Engineer: Which surface of the target does this antibody Fv cover?

Analyst: A patch of strands and adjoining loops on human RNA-binding protein 12 (RBM12). All structures and outcomes here are computed predictions, plausible but unverified by measurement.

Engineer: The target sequence is: FCVYLKGLPFEAENKHVIDFFKKLDIVEDSIYIAYGPNGKATGEGFVEFRNEADYKAALCRHKQYMGNRFIQVHPITK

The starting design is: VH: QVQLVQSGAEVKKPGASVKVSCKASGYTFTSYYMNWVRQAPRQGLEWMGMINPSEGETRLNQKFKDRVTMTRDTSTSTVYMELSSLRSEDTAVYYCARDYWDTGSYYFDYWGQGTLVTVSS VL: DIVMTQTPLSLSVTPGQPASISCRSSESLLYTDGETYFYWYLHKPGQPPQLLIYEVSNRFSGVPDRFSGSGSGTDFTLKISRVEAEDVGVYYCMQSIELPYTFGGGTKVEIK

Structure prediction before any mutation:
């Protein structure tokens, strides 16, 4: 139950992803944030959820805000 | 048909508060952000903030965060914007506007008719 | 905050003649999804603002095809091919890529 994230702020860290998905049961070890050569997030990431209910709830947070930027939440087919 | 109907014009003294309502109809109220935008006389448009009516979470323009409260009542499909500690420069027309959140865009597709708030000593 | 700069501040146009309005943003409005979060609104006297153009170049429902938008990144243009009396008002550009949402200062369009 993984989602793909777009639009992460340059200063995004795992703690910001955890807060964005607060009240959902995320697999914290699964959080991946792509970083560029300058050490800042490139805007992409992914995270896994422990159950389907929280995965579906995560998809409903599509276009909600992390700081001053909205985050796209997309399903991943693996 | 989508409609946003706002409360009537208000006259207030400096230091008072005003609470403007915006009643939504014709769509699923909890599925769209509601925004507040104001325009002072001879000024441009200024975004004040927005509320997610599903959870009640707000995102406020930093300029107003100490003076603005946004709330909603899902049973009446109504959002509220309260501006406190009014000053003469808060004289403006206040609009609610629905935020279309489909996969391409955040934009204001439907607007309320506007509420004139006049702050005079 | 992203600053939106409109030019000109006002236009007086002979009916039937073209008009062009420019807007520049202080940062790119192209998002990681490949979309550009840029819009044009028209505020006619006595009415609420209305959406004209979304995502740079798409006309909103009911907007006449004499309105066209173009641009990319930080530079955007609204063109009216033949200005009519009903087009009078103040035109605003807006960005929604980042909070706070910000508008341009407006361009007033009048008929000579």
């Amino acid at each position: 139950f993984c989602v793909y994230l777009k639009g992460l702020p340059f200063e995004a860290e795992n703690k910001h992803v955890i807060d964005f998905f607060k009240k959902l049961d995320i697999v914290e070890d699964s959080i991946y944030i792509a970083y560029g050569p300058n050490g800042k997030a490139t805007g992409e990431g992914f995270v896994e959820f422990r159950n389907e209910a929280d995965y579906k709830a995560a998809l409903c947070r599509h276009k909600q805000y992390m700081g001053n930027r909205f985050i796209q939440v997309h399903p991943i087919t693996k | 048909q989508v409609q946003l109907v706002q409360s009537g014009a208000e006259v207030k003294k400096p230091g008072a508060s005003v609470k403007v309502s915006c009643k939504a109809s014709g769509y699923t109220f909890t599925s769209y952000y509601m925004n507040w935008v104001r325009q002072a006389p001879r000024q441009g448009l200024e975004w004040m903030g927005m509320i997610n009516p599903s959870e009640g979470e707000t995102r406020l323009n930093q300029k107003f965060k100490d003076r603005v409260t946004m709330t909603r009542d899902t049973s009446t499909s109504t959002v509220y914007m309260e501006l406190s500690s009014l000053r003469s420069e808060d004289t403006a027309v206040y609009y609610c506007a629905r935020d279309y959140w489909d996969t391409g865009s955040y934009y204001f597709d439907y607007w309320g008719q506007g509420t004139l708030v006049t702050v005079s000593s | 905050d992203i600053v939106m700069t409109q030019t000109p501040l006002s236009l007086s146009v002979t009916p039937g003649q073209p008009a062009s309005i420019s807007c520049r943003s202080s940062e790119s409005l192209l998002y990681t999804d490949g979309e550009t979060y840029f819009y044009w609104y028209l505020h006619k006297p006595g009415q609420p603002p209305q959406l004209l153009i979304y995502e740079v170049s798409n006309r909103f429902s009911g907007v006449p095809d004499r309105f066209s938008g173009s641009g990319s990144g930080t530079d955007f243009t609204l063109k009216i091919s033949r200005v009519e009396a009903e087009d009078v008002g103040v035109y605003y550009c807006m960005q929604s890529i980042e909070l706070p949402y910000t508008f341009g200062g407006g361009t007033k369009v009048e008929i000579k």

Numbering runs sequentially along each chain, and binder residues are marked VH or VL. The first step takes VH arginine 59 to valine and VH serine 105 to tyrosine. Which way does binding move?

Analyst: Neither way, in the prediction. With or without these CDR-H2 and CDR-H3 replacements, the Fv has no reliable placement on the target. The starting design remains the parent sequence, on which the next step builds.

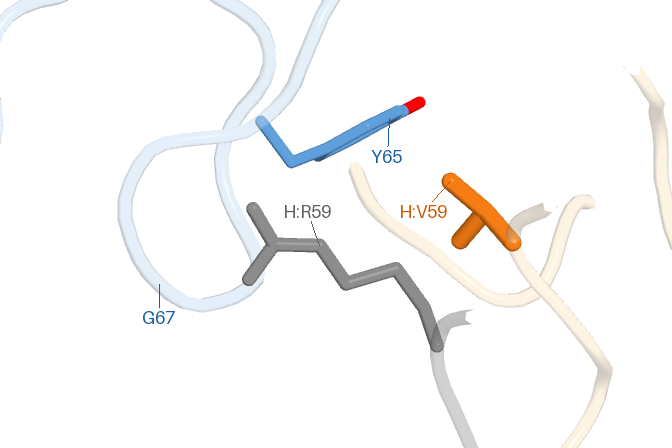
VH arginine 59 to valine, with the old side chain gray, the new one orange, and target Tyr65 and Gly67 blue. In every panel, a dashed line is a polar contact in that particular model; a bond that most other predictions lack is treated as absent in the text.

Engineer: With VH asparagine 52 to tryptophan and VH aspartate 99 to serine, does it hold on as well as before?

Analyst: It is predicted to hold just as poorly, and its placement stays too uncertain to read contacts. This variant nevertheless becomes the parent sequence.

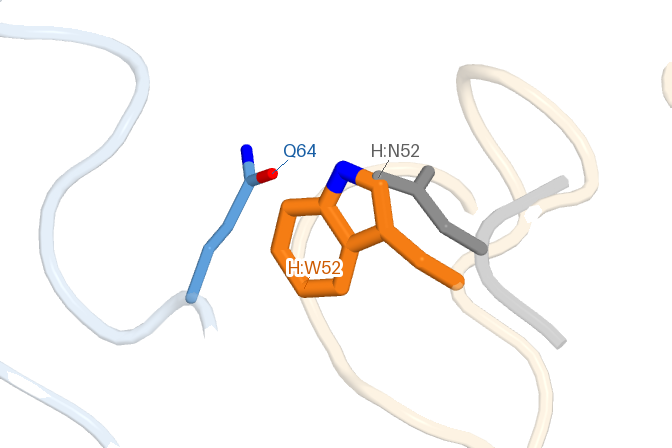
VH asparagine 52 to tryptophan, with target Gln64.

Engineer: Sort VH tryptophan 52 to glutamine plus VH tyrosine 100 to threonine: stronger, weaker or unchanged?

Analyst: A far stronger predicted binder, and both replacements carry forward. The Fv now adopts a defined position, although VH Gln52 only grazes target Gln64 and VH Thr100 makes no lasting contact. Shedding aromatic bulk may let the loops settle, but neither replacement can be credited alone.

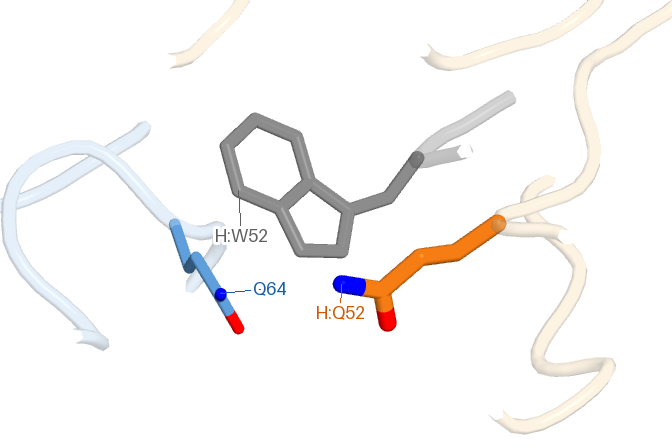
VH tryptophan 52 to glutamine, with target Gln64.

Engineer: Which direction does binding take with VH serine 105 to tyrosine alone?

Analyst: Essentially no change is predicted, so the parent sequence stays. Neither side chain engages the target. Some contacts elsewhere disappear, including the salt bridge from VL Glu27 to target Arg69, without evident cost.

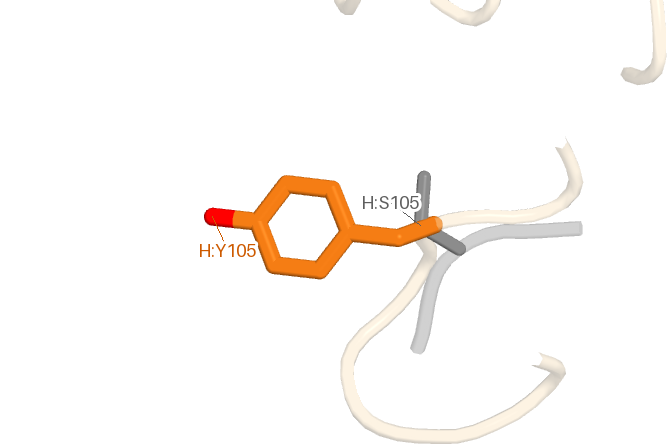
VH serine 105 to tyrosine, with no target residue close enough to draw.

Engineer: Does the hold survive VH glutamate 57 to tyrosine and VH threonine 100 to tyrosine?

Analyst: It is expected to hold less well, and neither is kept. VH Glu57 only brushes target Lys22, whereas VH Tyr57 rests against target Gln64 and hydrogen-bonds to the target's Tyr65 backbone. VH position 100 stays disengaged. However, the Fv shifts. Despite further new hydrogen bonds, it loses the bond from VH Arg59 to that backbone, the VL Glu27 salt bridge, and VL Tyr31's packing against target Gln72. Those losses may outweigh the gains.

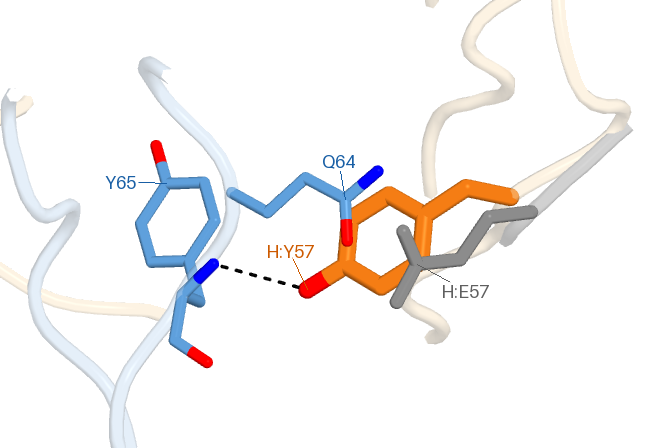
VH glutamate 57 to tyrosine, with the old binder laid onto the new pose beside target Gln64 and Tyr65.

Engineer: Where do VH tyrosine 33 to tryptophan and VH threonine 100 to tyrosine fall: stronger, weaker or unchanged?

Analyst: Probably weaker, as modelled, so the parent sequence stands. VH Tyr33 lightly touches target Gln64 and Tyr65, while the tryptophan and both residues at VH position 100 lack persistent contacts. VH Glu55 gains a salt bridge to target Lys23, but packing is lost between VH Arg59 and target Tyr65, and between VL Glu98 and target Asn68.

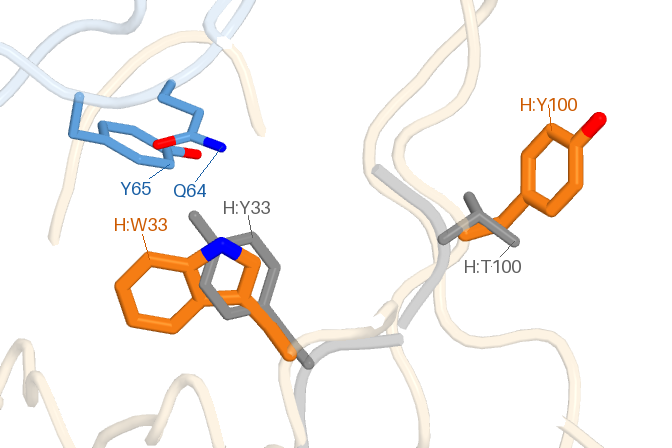
VH tyrosine 33 to tryptophan and VH threonine 100 to tyrosine, with target Gln64 and Tyr65.

Engineer: Which way for VH serine 105 to glutamate with VL phenylalanine 60 to alanine?

Analyst: Upward: predicted binding improves, and both join the parent sequence. Neither position contacts the target steadily before or after, so the effect seems indirect. VH Trp101 now lies against target Gln64 and VL Asp33 against target Lys63, while VL Glu98 leaves target Asn68.

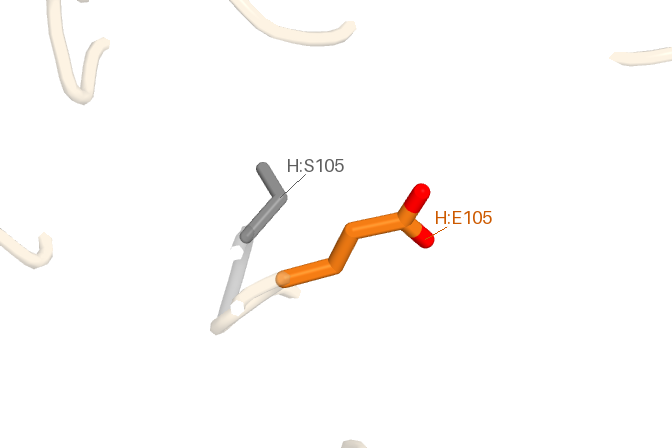
VH serine 105 to glutamate, with no target residue near enough to show.

Engineer: Does it hold as well after VL glutamate 98 to arginine and VL leucine 99 to serine?

Analyst: No, the predicted hold is far weaker, and both are dropped. In the parent sequence, VL Glu98 packs and forms a salt bridge with target Arg69. VL Leu99 nestles against target Tyr65 and Asn68, bonding backbone to backbone with the latter. The variant has no dependable placement, plausibly because it sets positive charge against positive charge and removes hydrophobic packing.

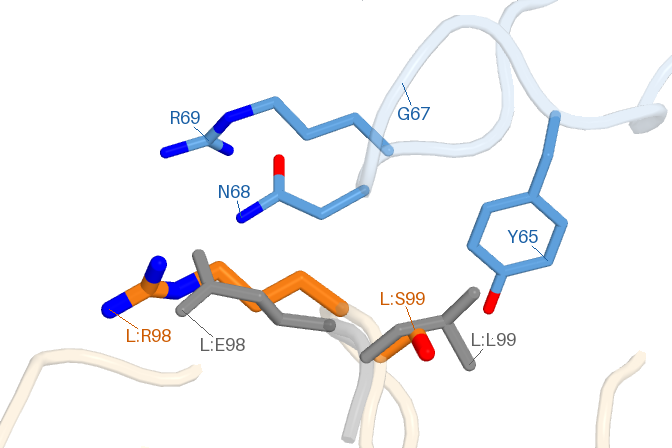
VL leucine 99 to serine and VL glutamate 98 to arginine, with target Tyr65, Gly67, Asn68 and Arg69.

Engineer: How would you class VH arginine 59 to tyrosine with VL isoleucine 97 to glutamate?

Analyst: As a far weaker predicted binder, so it is set aside. VH Tyr59 keeps arginine's packing and backbone bond with target Tyr65, but not its bond to the target's Gly67 backbone. VL Glu97 trades packing against target Arg69 for a salt bridge. The Fv shifts, and although VH Tyr33 gains contacts with target Lys63 and Tyr65, VH Tyr106 loses its own there. An attractive charge pair apparently cannot offset the rearrangement.

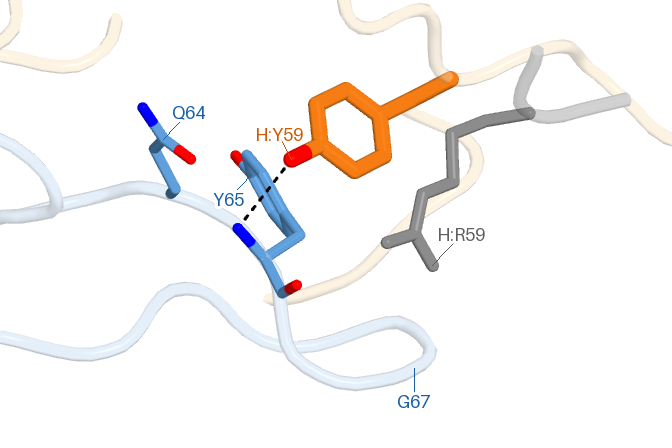
VH arginine 59 to tyrosine, with target Gln64, Tyr65 and Gly67.

Engineer: Up or down for VH threonine 100 to lysine, VL glutamate 55 to leucine and VL valine 56 to glycine?

Analyst: Up: computed binding improves, and all three are kept. None of these positions engages the target in either version, and VL Asp33 loses its packing against target Lys63. The contacts do not explain this gain.

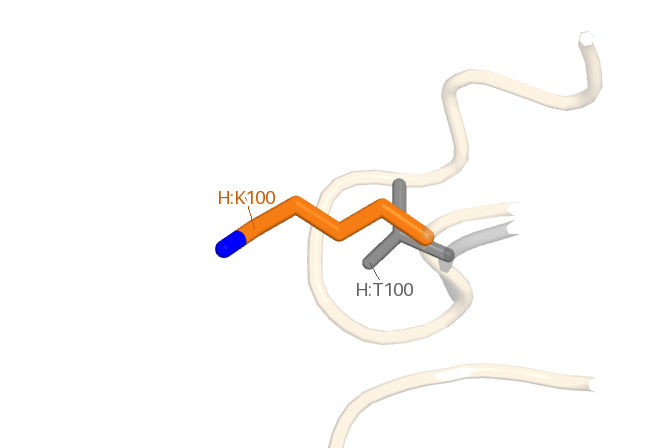
VH threonine 100 to lysine, with no target residue within drawing range.

Engineer: Is the hold preserved with VH tyrosine 106 to phenylalanine, VL tyrosine 31 to leucine and VL leucine 99 to histidine?

Analyst: No, it is predicted to be far poorer, and the parent sequence stays. VH Tyr106 packs against target Tyr65 and Phe70 and hydrogen-bonds to the target's Lys63 backbone. VL Tyr31 covers target Gly7, Phe70 and Gln72 and bonds to the Phe70 backbone. The variant has no trustworthy placement. Both hydroxyls and the VL Leu99 side chain go together, so their shares cannot be separated.

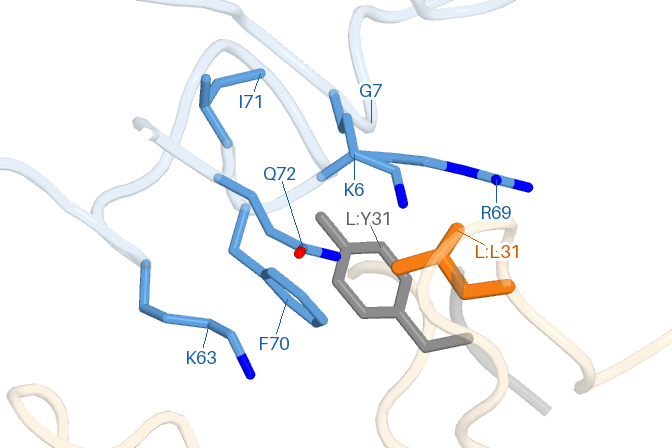
VL tyrosine 31 to leucine, with target Lys6, Gly7, Lys63, Arg69, Phe70, Ile71 and Gln72.

Engineer: Sort this VH step: serine 54 to asparagine, leucine 60 to tyrosine, asparagine 61 to alanine, lysine 100 to glycine and glutamate 105 to aspartate.

Analyst: A stronger binder in the model, and the new parent sequence. These loop and framework positions make no stable target contact, before or after. Elsewhere, the VH Gly104 backbone bonds to target Lys63, and VL Ile97 packs against target Arg69 as the VL Glu27 salt bridge goes. The loops may sit better, but no single cause is isolated.

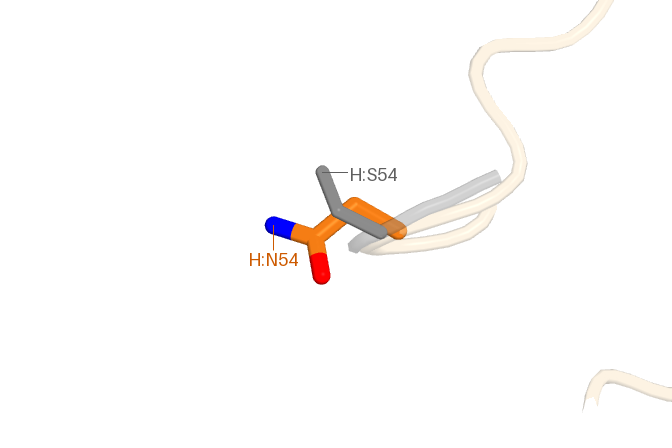
VH serine 54 to asparagine, with no target residue close enough to appear.

Engineer: Which direction for VH methionine 50 to leucine with VL glutamate 98 to leucine?

Analyst: Sharply downward in predicted binding, so neither is kept. VH Met50 presses against target Tyr65, which the shorter, branched leucine hardly reaches. VL Leu98 packs against target Asn68 and Arg69 but cannot form glutamate's salt bridge. VH Arg59 also loses contacts with target Tyr65 and Gly67, and new contacts with target Lys63 apparently fail to compensate.

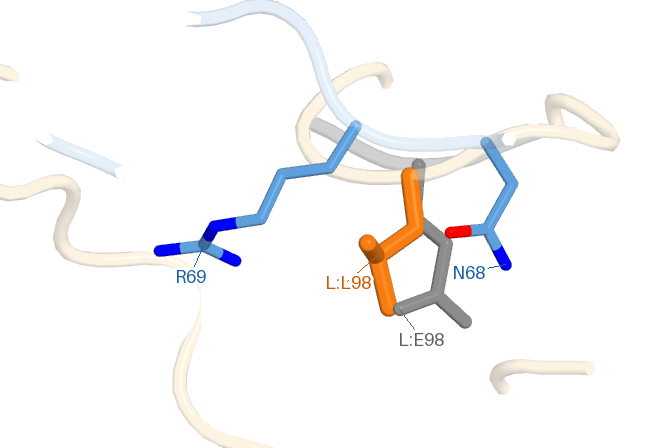
VL glutamate 98 to leucine, with target Asn68 and Arg69.

Engineer: Does it hold as well with VL tyrosine 31 to threonine alone?

Analyst: No, far less well by prediction, and the replacement is discarded. Threonine merely skims target Phe70, losing tyrosine's broad packing and backbone hydrogen bond. Neighbouring VL Thr32 loses its bond to target Lys6, and new salt bridges elsewhere do not rescue the design. This site seems to need the ring's area and reach, beyond simply a hydroxyl.

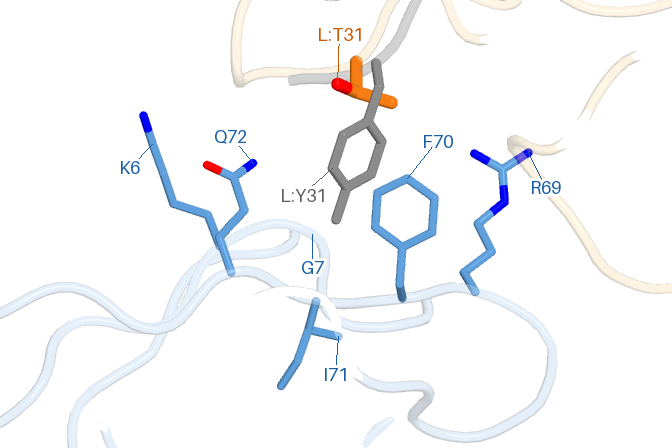
VL tyrosine 31 to threonine, with target Lys6, Gly7, Arg69, Phe70, Ile71 and Gln72.

Engineer: Which design comes out best overall?

Analyst: The parent sequence from the step with five VH replacements. It is predicted to bind far better than the start, with moderate confidence in its interface: VH: QVQLVQSGAEVKKPGASVKVSCKASGYTFTSYYMNWVRQAPRQGLEWMGMIQPNEGETRYAQKFKDRVTMTRDTSTSTVYMELSSLRSEDTAVYYCARSGWDTGDYYFDYWGQGTLVTVSS VL: DIVMTQTPLSLSVTPGQPASISCRSSESLLYTDGETYFYWYLHKPGQPPQLLIYLGSNRASGVPDRFSGSGSGTDFTLKISRVEAEDVGVYYCMQSIELPYTFGGGTKVEIK

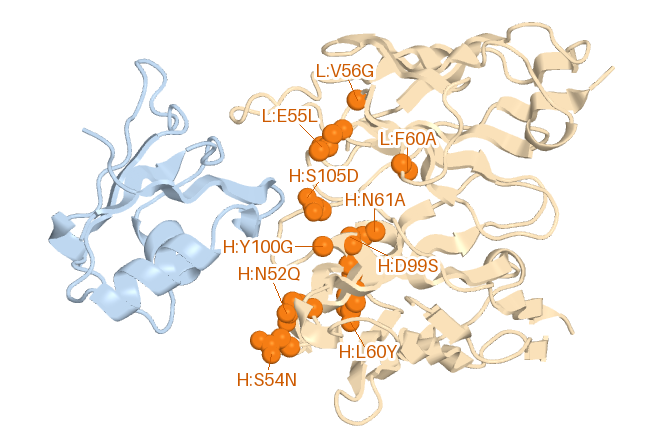
The whole final complex, with the target pale blue, the binder pale orange and side chains differing from the start as orange spheres.

Engineer: What does this target want from a binder?

Analyst: The predictions favor tyrosines that both pack and bond to the target backbone, most clearly VL Tyr31 and probably VH Tyr106. Around target Tyr65, they favor hydrophobic VH Met50 and VL Leu99, hydrogen-bonding VL Tyr101, and long VH Arg59, which also reaches target Gly67. Target Arg69 suits acidic VL Glu98 beside nonpolar VL Ile97, while aromatic VH Trp101 and VL Tyr37 cover target Gln64 and Phe70, respectively.

The modelled gains come from positions with little or no direct contact, so explore there. Avoid shrinking VL Tyr31. On the less certain evidence of combined replacements, also avoid removing the charge of VL Glu98, placing bulky aromatics at VH positions 52 and 100, or adding contacts that displace established ones.